# Tuning a minibinder against the sulfur carrier protein ThiS

The starting design is a 94-residue minibinder that sets a helix and part of a sheet against ThiS, a sulfur carrier protein from a Gemmatimonadaceae bacterium.

Target sequence: MMERAVSPDGVIPVVNGEERTVAAGSTIGDLLRELSVSADAVVVEHNREIVRDRTRLDSMVLATGDSVEIVHFVGGG

Starting binder: PIPPNLELIYVLQLGDNVFAVYFDKKTKKFIISRFPAALFNPDTANPADGNSYKIDNGEDALDVFEMVLEMNHAKDPEKYMAELKAIVEKYEKQ

Folding the sequences together gives this model.
């Protein structure tokens, strides 16, 4: 049976201290793509835990009230 | 200026970026920061003015720094990791 995530309200993680509405079922990977942020250029903390295995970003589903910190460690100097 | 509770414990320049590690004597936590090299002064650089991540313990600090070295294509990451590990272990004993 295929699950359908149809919600016009979405979920509201707090991203770098600001609330952001994303579609229900969105992952951290989806969030990074919406922000046009390369996973290879950032360290991500989800709910105060470092995401060490970046391959998991596409399986980590966001919920309202989740805390996501995105810190760039690759820059043009 | 650097907040008085923070101690700069490691500095590495890779290209145009400086990566600094601080130890917070009050909370016993670490901070890893990135600064543009042109703007970095070890006597005054404040993590609040850079891209910074606060870290609860030494093991996590080492994991994050290794990620940073990989992201920035460090040529000799094992050397830098060994140096940082020795320093982090010293501060964890406090």
């Amino acid at each position: 049976m295929m699950e359908r995530a149809v919600s016009p309200d979405g979920v509201i993680p707090v991203v770098n201290g600001e609330e952001r509405t994303v579609a229900a079922g969105s992952t951290i990977g989806d969030l990074l793509r919406e922000l046009s942020v390369s996973a290879d250029a950032v360290v991500v903390e989800h709910n105060r835990e470092i995401v060490r295995d970046r391959t998991r970003l596409d399986s980590m589903v966001l919920a309202t009230g989740d805390s996501v910190e995105i810190v760039h460690f690759v820059g043009g100097g | 200026p650097i907040p008085p509770n923070l101690e700069l414990i490691y500095v590495l320049q890779l290209g145009d970026n400086v990566f600094a590690v601080y130890f917070d004597k009050k909370t016993k936590k670490f901070i890893i920061s990135r600064f543009p090299a042109a703007l970095f002064n070890p006597d005054t650089a404040n993590p609040a003015d850079g891209n910074s991540y606060k870290i609860d313990n030494g093991e996590d600090a080492l994991d994050v720094f290794e990620m940073v070295l990989e992201m920035n294509h460090a040529k000799d990451p094992e050397k830098y990791m060994a140096e940082l590990k020795a320093i982090v272990e010293k501060y964890e004993k406090q």

All structures and outcomes here are computed, not measured, with each substitution judged by how its predicted interface ranks.

The binder's Phe19, Ile32, Arg34, Tyr53 and Val68 gather around ThiS Phe73, while its Asn51 and Asn72 hydrogen-bond to the target backbone. On the binder's helix, Asp60 and Asp63 form salt bridges with ThiS Arg52. Below, target residues are marked as such, and all others are the binder's.

## 1. Glycine in place of Asp60

Besides its salt bridge, Asp60 rests against ThiS Ile50. The variant ranks about the same, so the starting design remains the current lead. Gly60 makes no lasting contact, while Met71 picks up ThiS Phe73. The salt bridge seems dispensable in this setting.

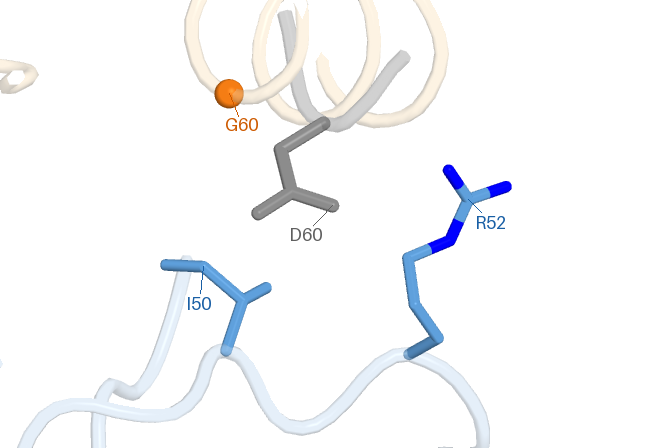
Glycine in place of Asp60 near ThiS Ile50 and Arg52, with the old side chain gray, the new residue orange and the target's residues blue. Only one of the repeated predictions is pictured each time, with dashes for its possible hydrogen bonds; the text goes by what most predictions agree on, which may be fewer bonds.

## 2. Phenylalanine in place of Val68

Val68 meets ThiS Phe73 from the helix. This substitution ranks far lower, with no reliable placement of the binder. A ring is probably too bulky for the space valine fills.

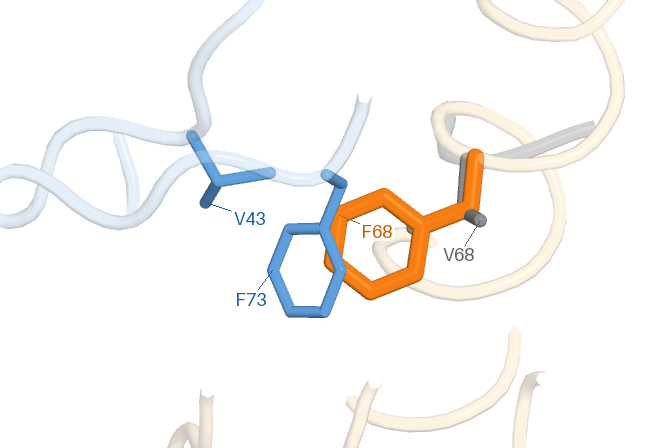
Phenylalanine in place of Val68, overlaid on the earlier pose, with ThiS Val43 and Phe73.

## 3. Isoleucine in place of Asp60

The acid beside ThiS Ile50 and Arg52 becomes a branched hydrocarbon. The design ranks far worse, and its docking is uncertain. Since glycine is tolerated, isoleucine's shape is a likelier cause than lost charge alone.

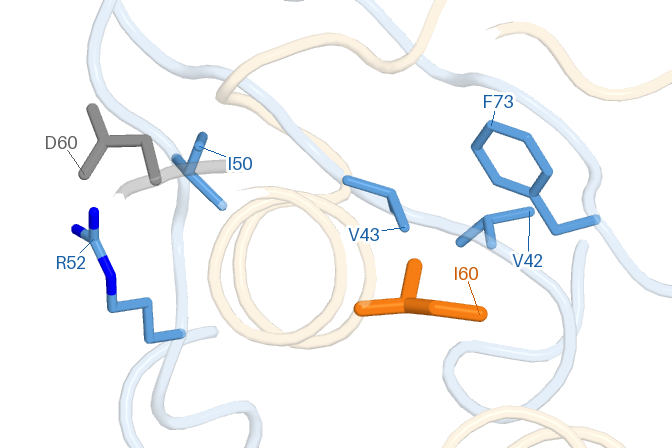
Isoleucine in place of Asp60, overlaid on the earlier pose, with ThiS Val42, Val43, Ile50, Arg52 and Phe73.

## 4. Histidines in place of Arg34 and Asn72

Arg34, on the third strand, lies against ThiS Phe73 and Gly75, and Asn72 hydrogen-bonds to the target backbone at Phe73. The pair ranks lower and yields no dependable pose. Histidine may reproduce neither arginine's reach nor asparagine's bonding geometry, but the effects cannot be separated.

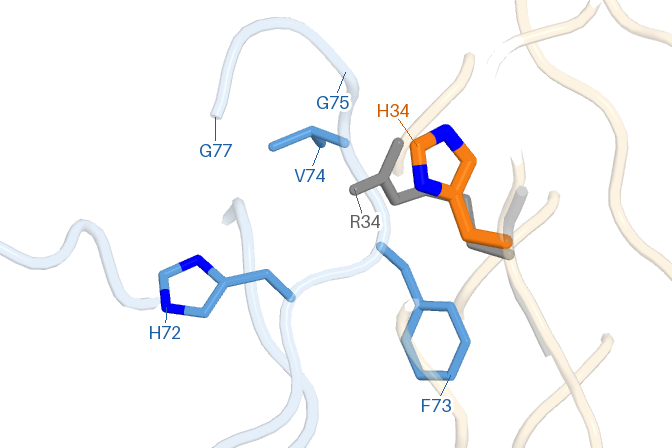
Histidine in place of Arg34, with ThiS His72 through Gly75 and Gly77.

## 5. Threonine in place of Asn17, alanine in place of Gly50

Asn17, on the second strand, grazes ThiS Gly75, while the loop residue Gly50 has no regular target partner. Together the substitutions rank higher, and both enter the current lead. Thr17 settles against ThiS Gly75, and Ala50 still lacks a partner. Arg34 and Asn72 gain hydrogen bonds to the target backbone at His72 and Gly75, respectively. A closer fit along this stretch may explain the gain, though neither substitution can claim it alone.

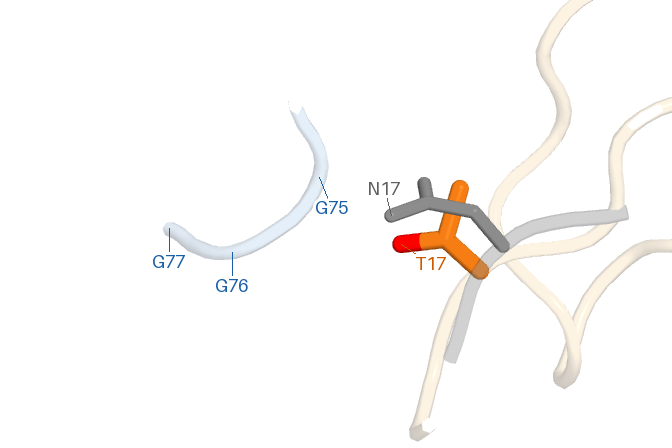
Threonine in place of Asn17, with ThiS Gly75, Gly76 and Gly77.

## 6. Asparagine in place of Ser33

Ser33, on the third strand, only brushes ThiS Phe73. The variant ranks worse and cannot be placed with confidence. So slight a contact does little to explain the loss.

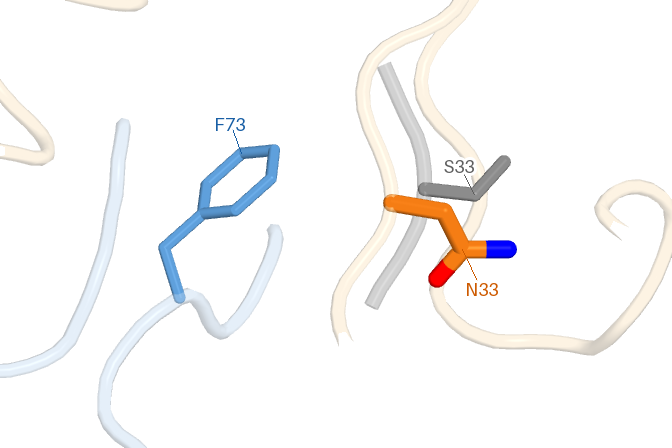
Asparagine in place of Ser33, with ThiS Phe73.

## 7. Glutamate in place of Pro4, aspartate in place of Val11

Neither Pro4, in a loop, nor Val11, on the first strand, consistently touches the target. The ranking is essentially unchanged, and neither substitution is kept. The new acids also stay off the interface, which probably explains the tie.

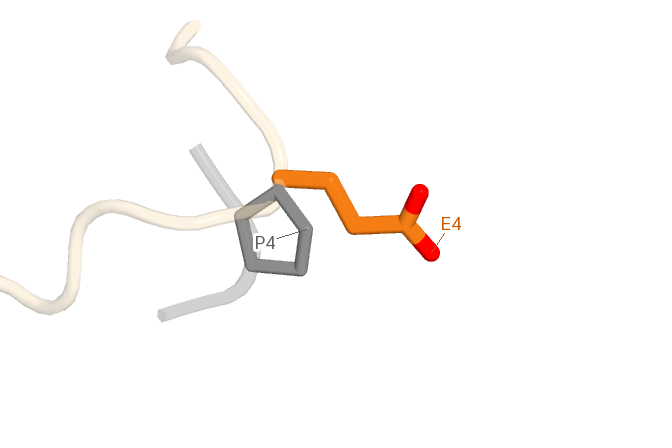
Glutamate in place of Pro4, with no target residue near enough to draw.

## 8. Leucine in place of Asn51

From the fourth strand, Asn51 hydrogen-bonds to the backbone of ThiS His72. Leucine ranks lower. It touches ThiS Val71 and His72 but loses that bond. Elsewhere, Arg34 gains a bond to the backbone of ThiS Val74, and Met67 trades the target's Arg52 for its Val43. These additions apparently fail to replace a well-placed amide.

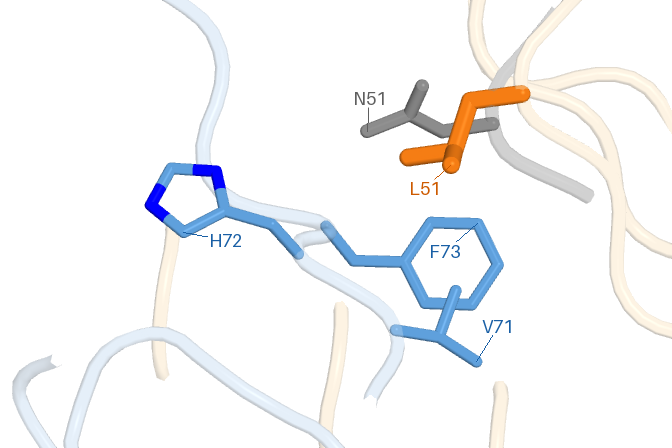
Leucine in place of Asn51, with ThiS Val71, His72 and Phe73.

## 9. Alanine in place of Ser33, methionine in place of Asn72

Ser33 skims ThiS Phe73, while Asn72 bonds to the target backbone at Phe73 and Gly75. This combination ranks worse, leaving the pose unresolved. Methionine's side chain cannot make the amide's bonds, a plausible cause, although Ala33 may contribute.

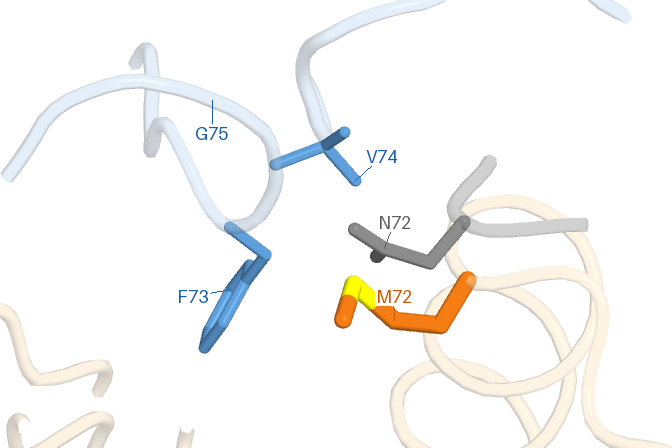
Methionine in place of Asn72, with ThiS Phe73, Val74 and Gly75.

## 10. Serine in place of Arg34, alanine in place of Val68

Both old residues contact ThiS Phe73, and Arg34 also bonds to the backbone of ThiS His72. The design ranks lower, without a trustworthy complex. Shortening both side chains probably leaves the target's ring less enclosed.

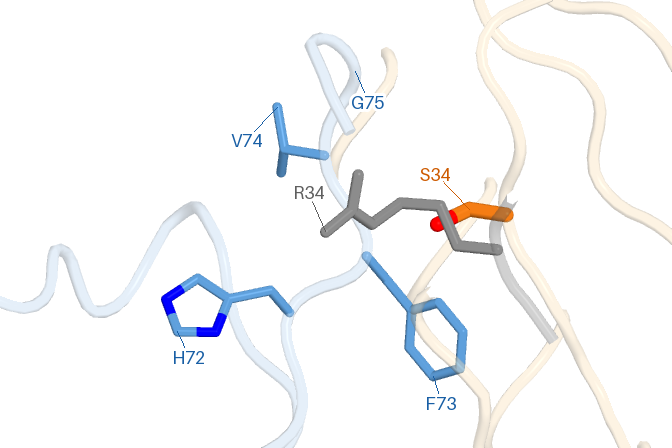
Serine in place of Arg34, with ThiS His72 through Gly75.

## 11. Phenylalanine in place of Asp63

Asp63 lies against ThiS Arg52 and pairs with its charge. Phenylalanine ranks better and joins the current lead. It keeps the contact without the salt bridge, while Tyr53 gains ThiS Val43 and Met67 leaves ThiS Arg52. An aromatic face can sit well against arginine, and Asp60 still supplies a countercharge, so packing may be worth more here than a second acid.

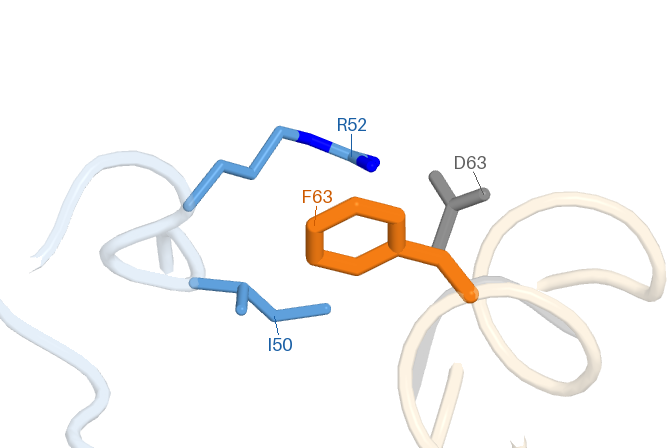
Phenylalanine in place of Asp63, with ThiS Ile50 and Arg52.

## 12. Glutamine in place of Asp60

Asp60 touches ThiS Ile50 and now provides the only salt bridge to ThiS Arg52. With glutamine, the design ranks lower. Gln60 keeps the first contact and loses the bridge, while Met71 gains ThiS Val74. The charge may matter more with Asp63 gone.

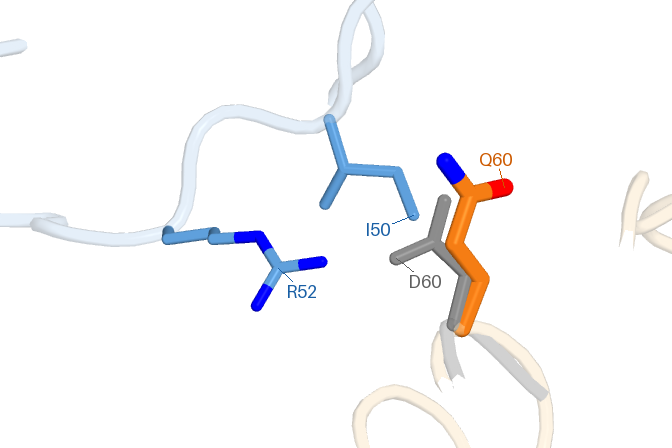
Glutamine in place of Asp60, with ThiS Ile50 and Arg52.

## 13. Leucines in place of Asn51 and Val68

Asn51 bonds to the backbone of ThiS His72, and Val68 abuts ThiS Phe73. The result ranks far worse, and no convincing pose emerges. Leu51 alone costs less on an earlier lead, suggesting that crowding at position 68 adds to the damage.

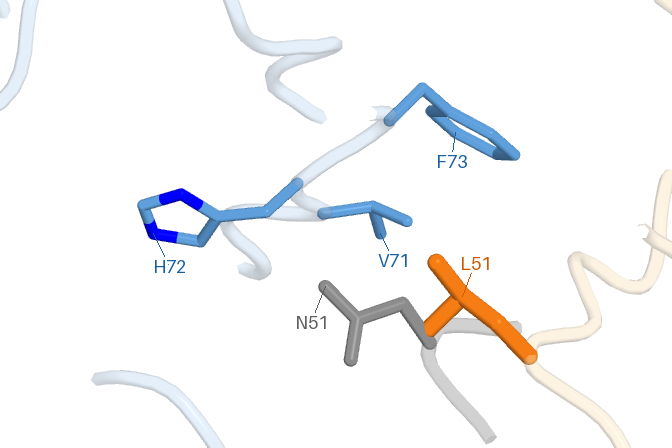
Leucine in place of Asn51, beside ThiS Val71, His72 and Phe73.

## 14. Glycine in place of Arg34

Arg34 now runs along ThiS Phe73 and Val74 and bonds to the target backbone at His72. Glycine ranks far lower, with the binder's position in doubt. Removing the side chain likely sacrifices those contacts and may also loosen the strand.

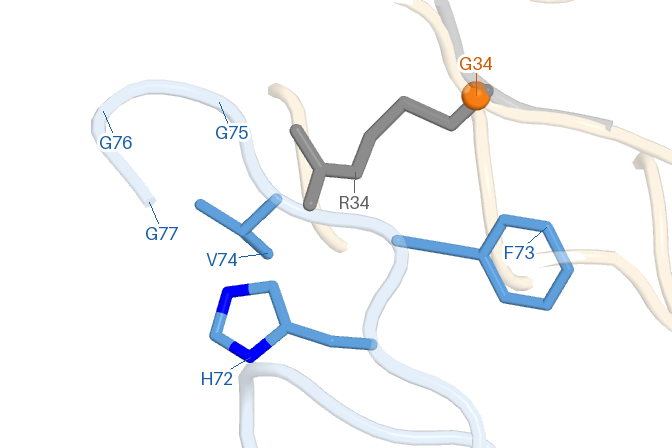
Glycine in place of Arg34, with ThiS His72 through Gly77.

## 15. Methionine in place of Tyr53

Tyr53, on the fourth strand, touches ThiS Val43, Glu45, Ile50, Val71 and Phe73, and hydrogen-bonds to that glutamate. The variant ranks far higher and becomes the current lead. Met53 keeps only ThiS Val43, Val71 and Phe73. A flexible, nonpolar chain may fit this hydrophobic patch better than a rigid phenol, even with fewer contacts.

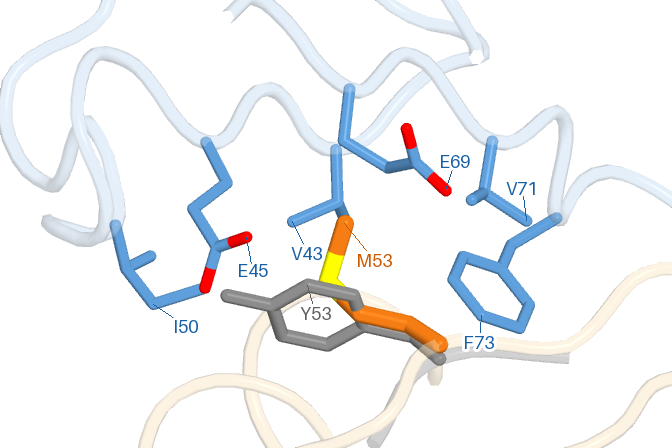
Methionine in place of Tyr53, with ThiS Val43, Glu45, Ile50, Glu69, Val71 and Phe73.

## 16. Glutamate in place of Asp60, methionine in place of Phe63

Both old residues engage ThiS Arg52, and Asp60 also meets ThiS Ile50. The pair ranks about level with the current lead and is not kept. Glu60 merely grazes ThiS Arg48, but Met63 covers ThiS Ile50 and Arg52, and Met67 moves from the target's Arg54 to its Arg52. Extra packing may offset the lost salt bridge.

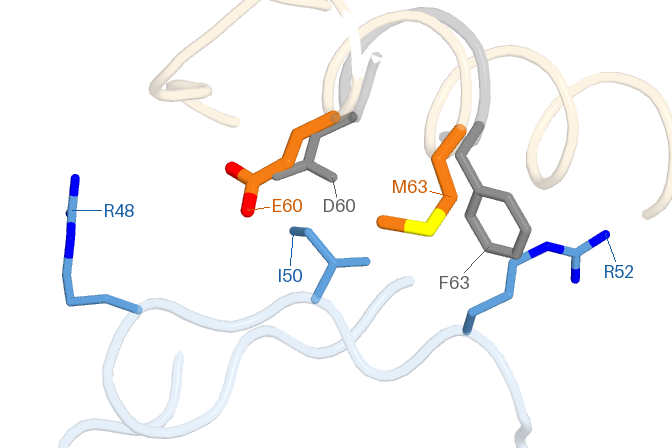
Methionine in place of Phe63 and glutamate in place of Asp60, with ThiS Arg48, Ile50 and Arg52.

## 17. Tyrosine in place of Val68

Val68 still sits against ThiS Phe73. Tyrosine ranks far worse. It keeps that contact, Phe19 gains it, and Asn51 picks up ThiS Val71 and the backbone of ThiS Ile70. However, Met53 loses ThiS Phe73, Val64 loses ThiS Ile50, and Arg34 loses ThiS Val74. The large ring appears to disrupt the surrounding fit.

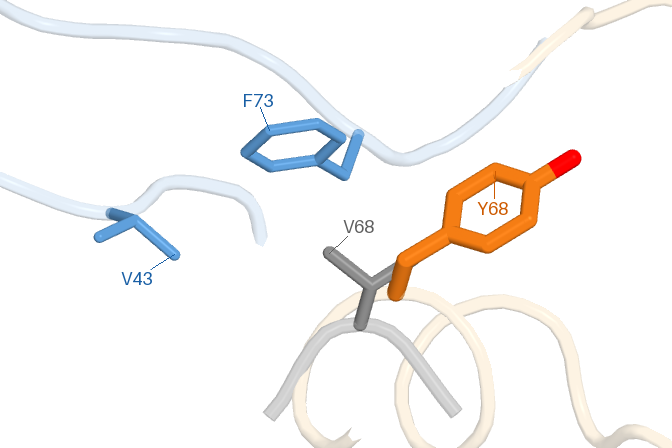
Tyrosine in place of Val68, with ThiS Val43 and Phe73.

## 18. Glycine in place of Asp60, methionine in place of Val64

Asp60 contacts ThiS Ile50 and Arg52, while Val64, a helical turn away, meets ThiS Val43 and Ile50. This design ranks far lower. Gly60 hardly reaches ThiS Arg52, and Met64 adds ThiS Phe73. Among other shifts, Arg34 loses ThiS Val74 and Met67 loses ThiS Arg54. Lost charge, central crowding or both could be responsible.

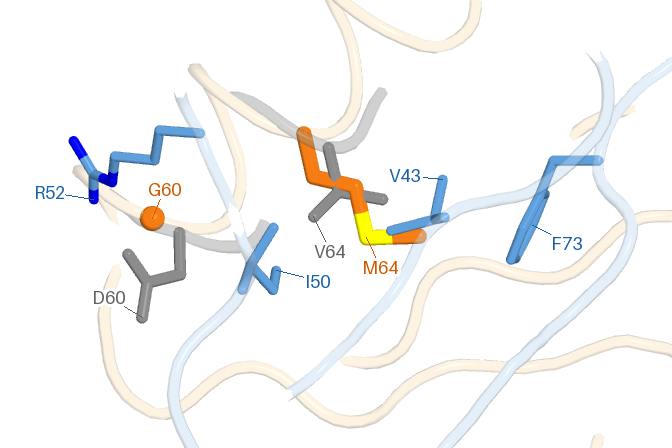
Methionine in place of Val64 and glycine in place of Asp60, with ThiS Val43, Ile50, Arg52 and Phe73.

## What ThiS wants from a binder

The best design comes from trial 15. It carries Thr17, Ala50, Met53 and Phe63, ranks far higher than the start, and has a confidently predicted interface.

Final binder: PIPPNLELIYVLQLGDTVFAVYFDKKTKKFIISRFPAALFNPDTANPADANSMKIDNGEDALFVFEMVLEMNHAKDPEKYMAELKAIVEKYEKQ

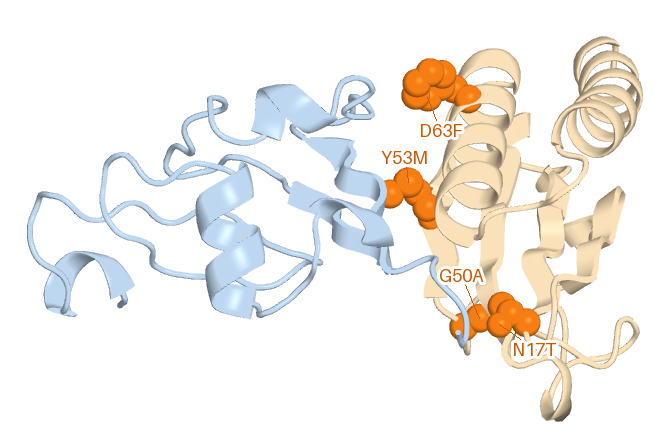
The final complex, with ThiS pale blue, the binder pale orange and side chains that differ from the start as orange spheres.

The predictions favor a closely fitted nonpolar center over ThiS Val43, Val71 and Phe73. That means flexible methionine at binder position 53 and compact valines at 64 and 68, supported by Ile32 and Met71. They also favor Arg34, Asn51 and Asn72 as hydrogen-bond partners for the target backbone from His72 to Gly75. Thr17 sits alongside, though its benefit is seen only together with Ala50.

Near ThiS Arg52, the favored arrangement is aspartate at binder position 60 and phenylalanine at 63, with a glutamate and methionine pair ranking similarly. The predictions argue against aromatic rings at 68, isoleucine or glutamine at 60, asparagine at 33, truncating Arg34, and trading the backbone-binding amides for hydrophobic side chains.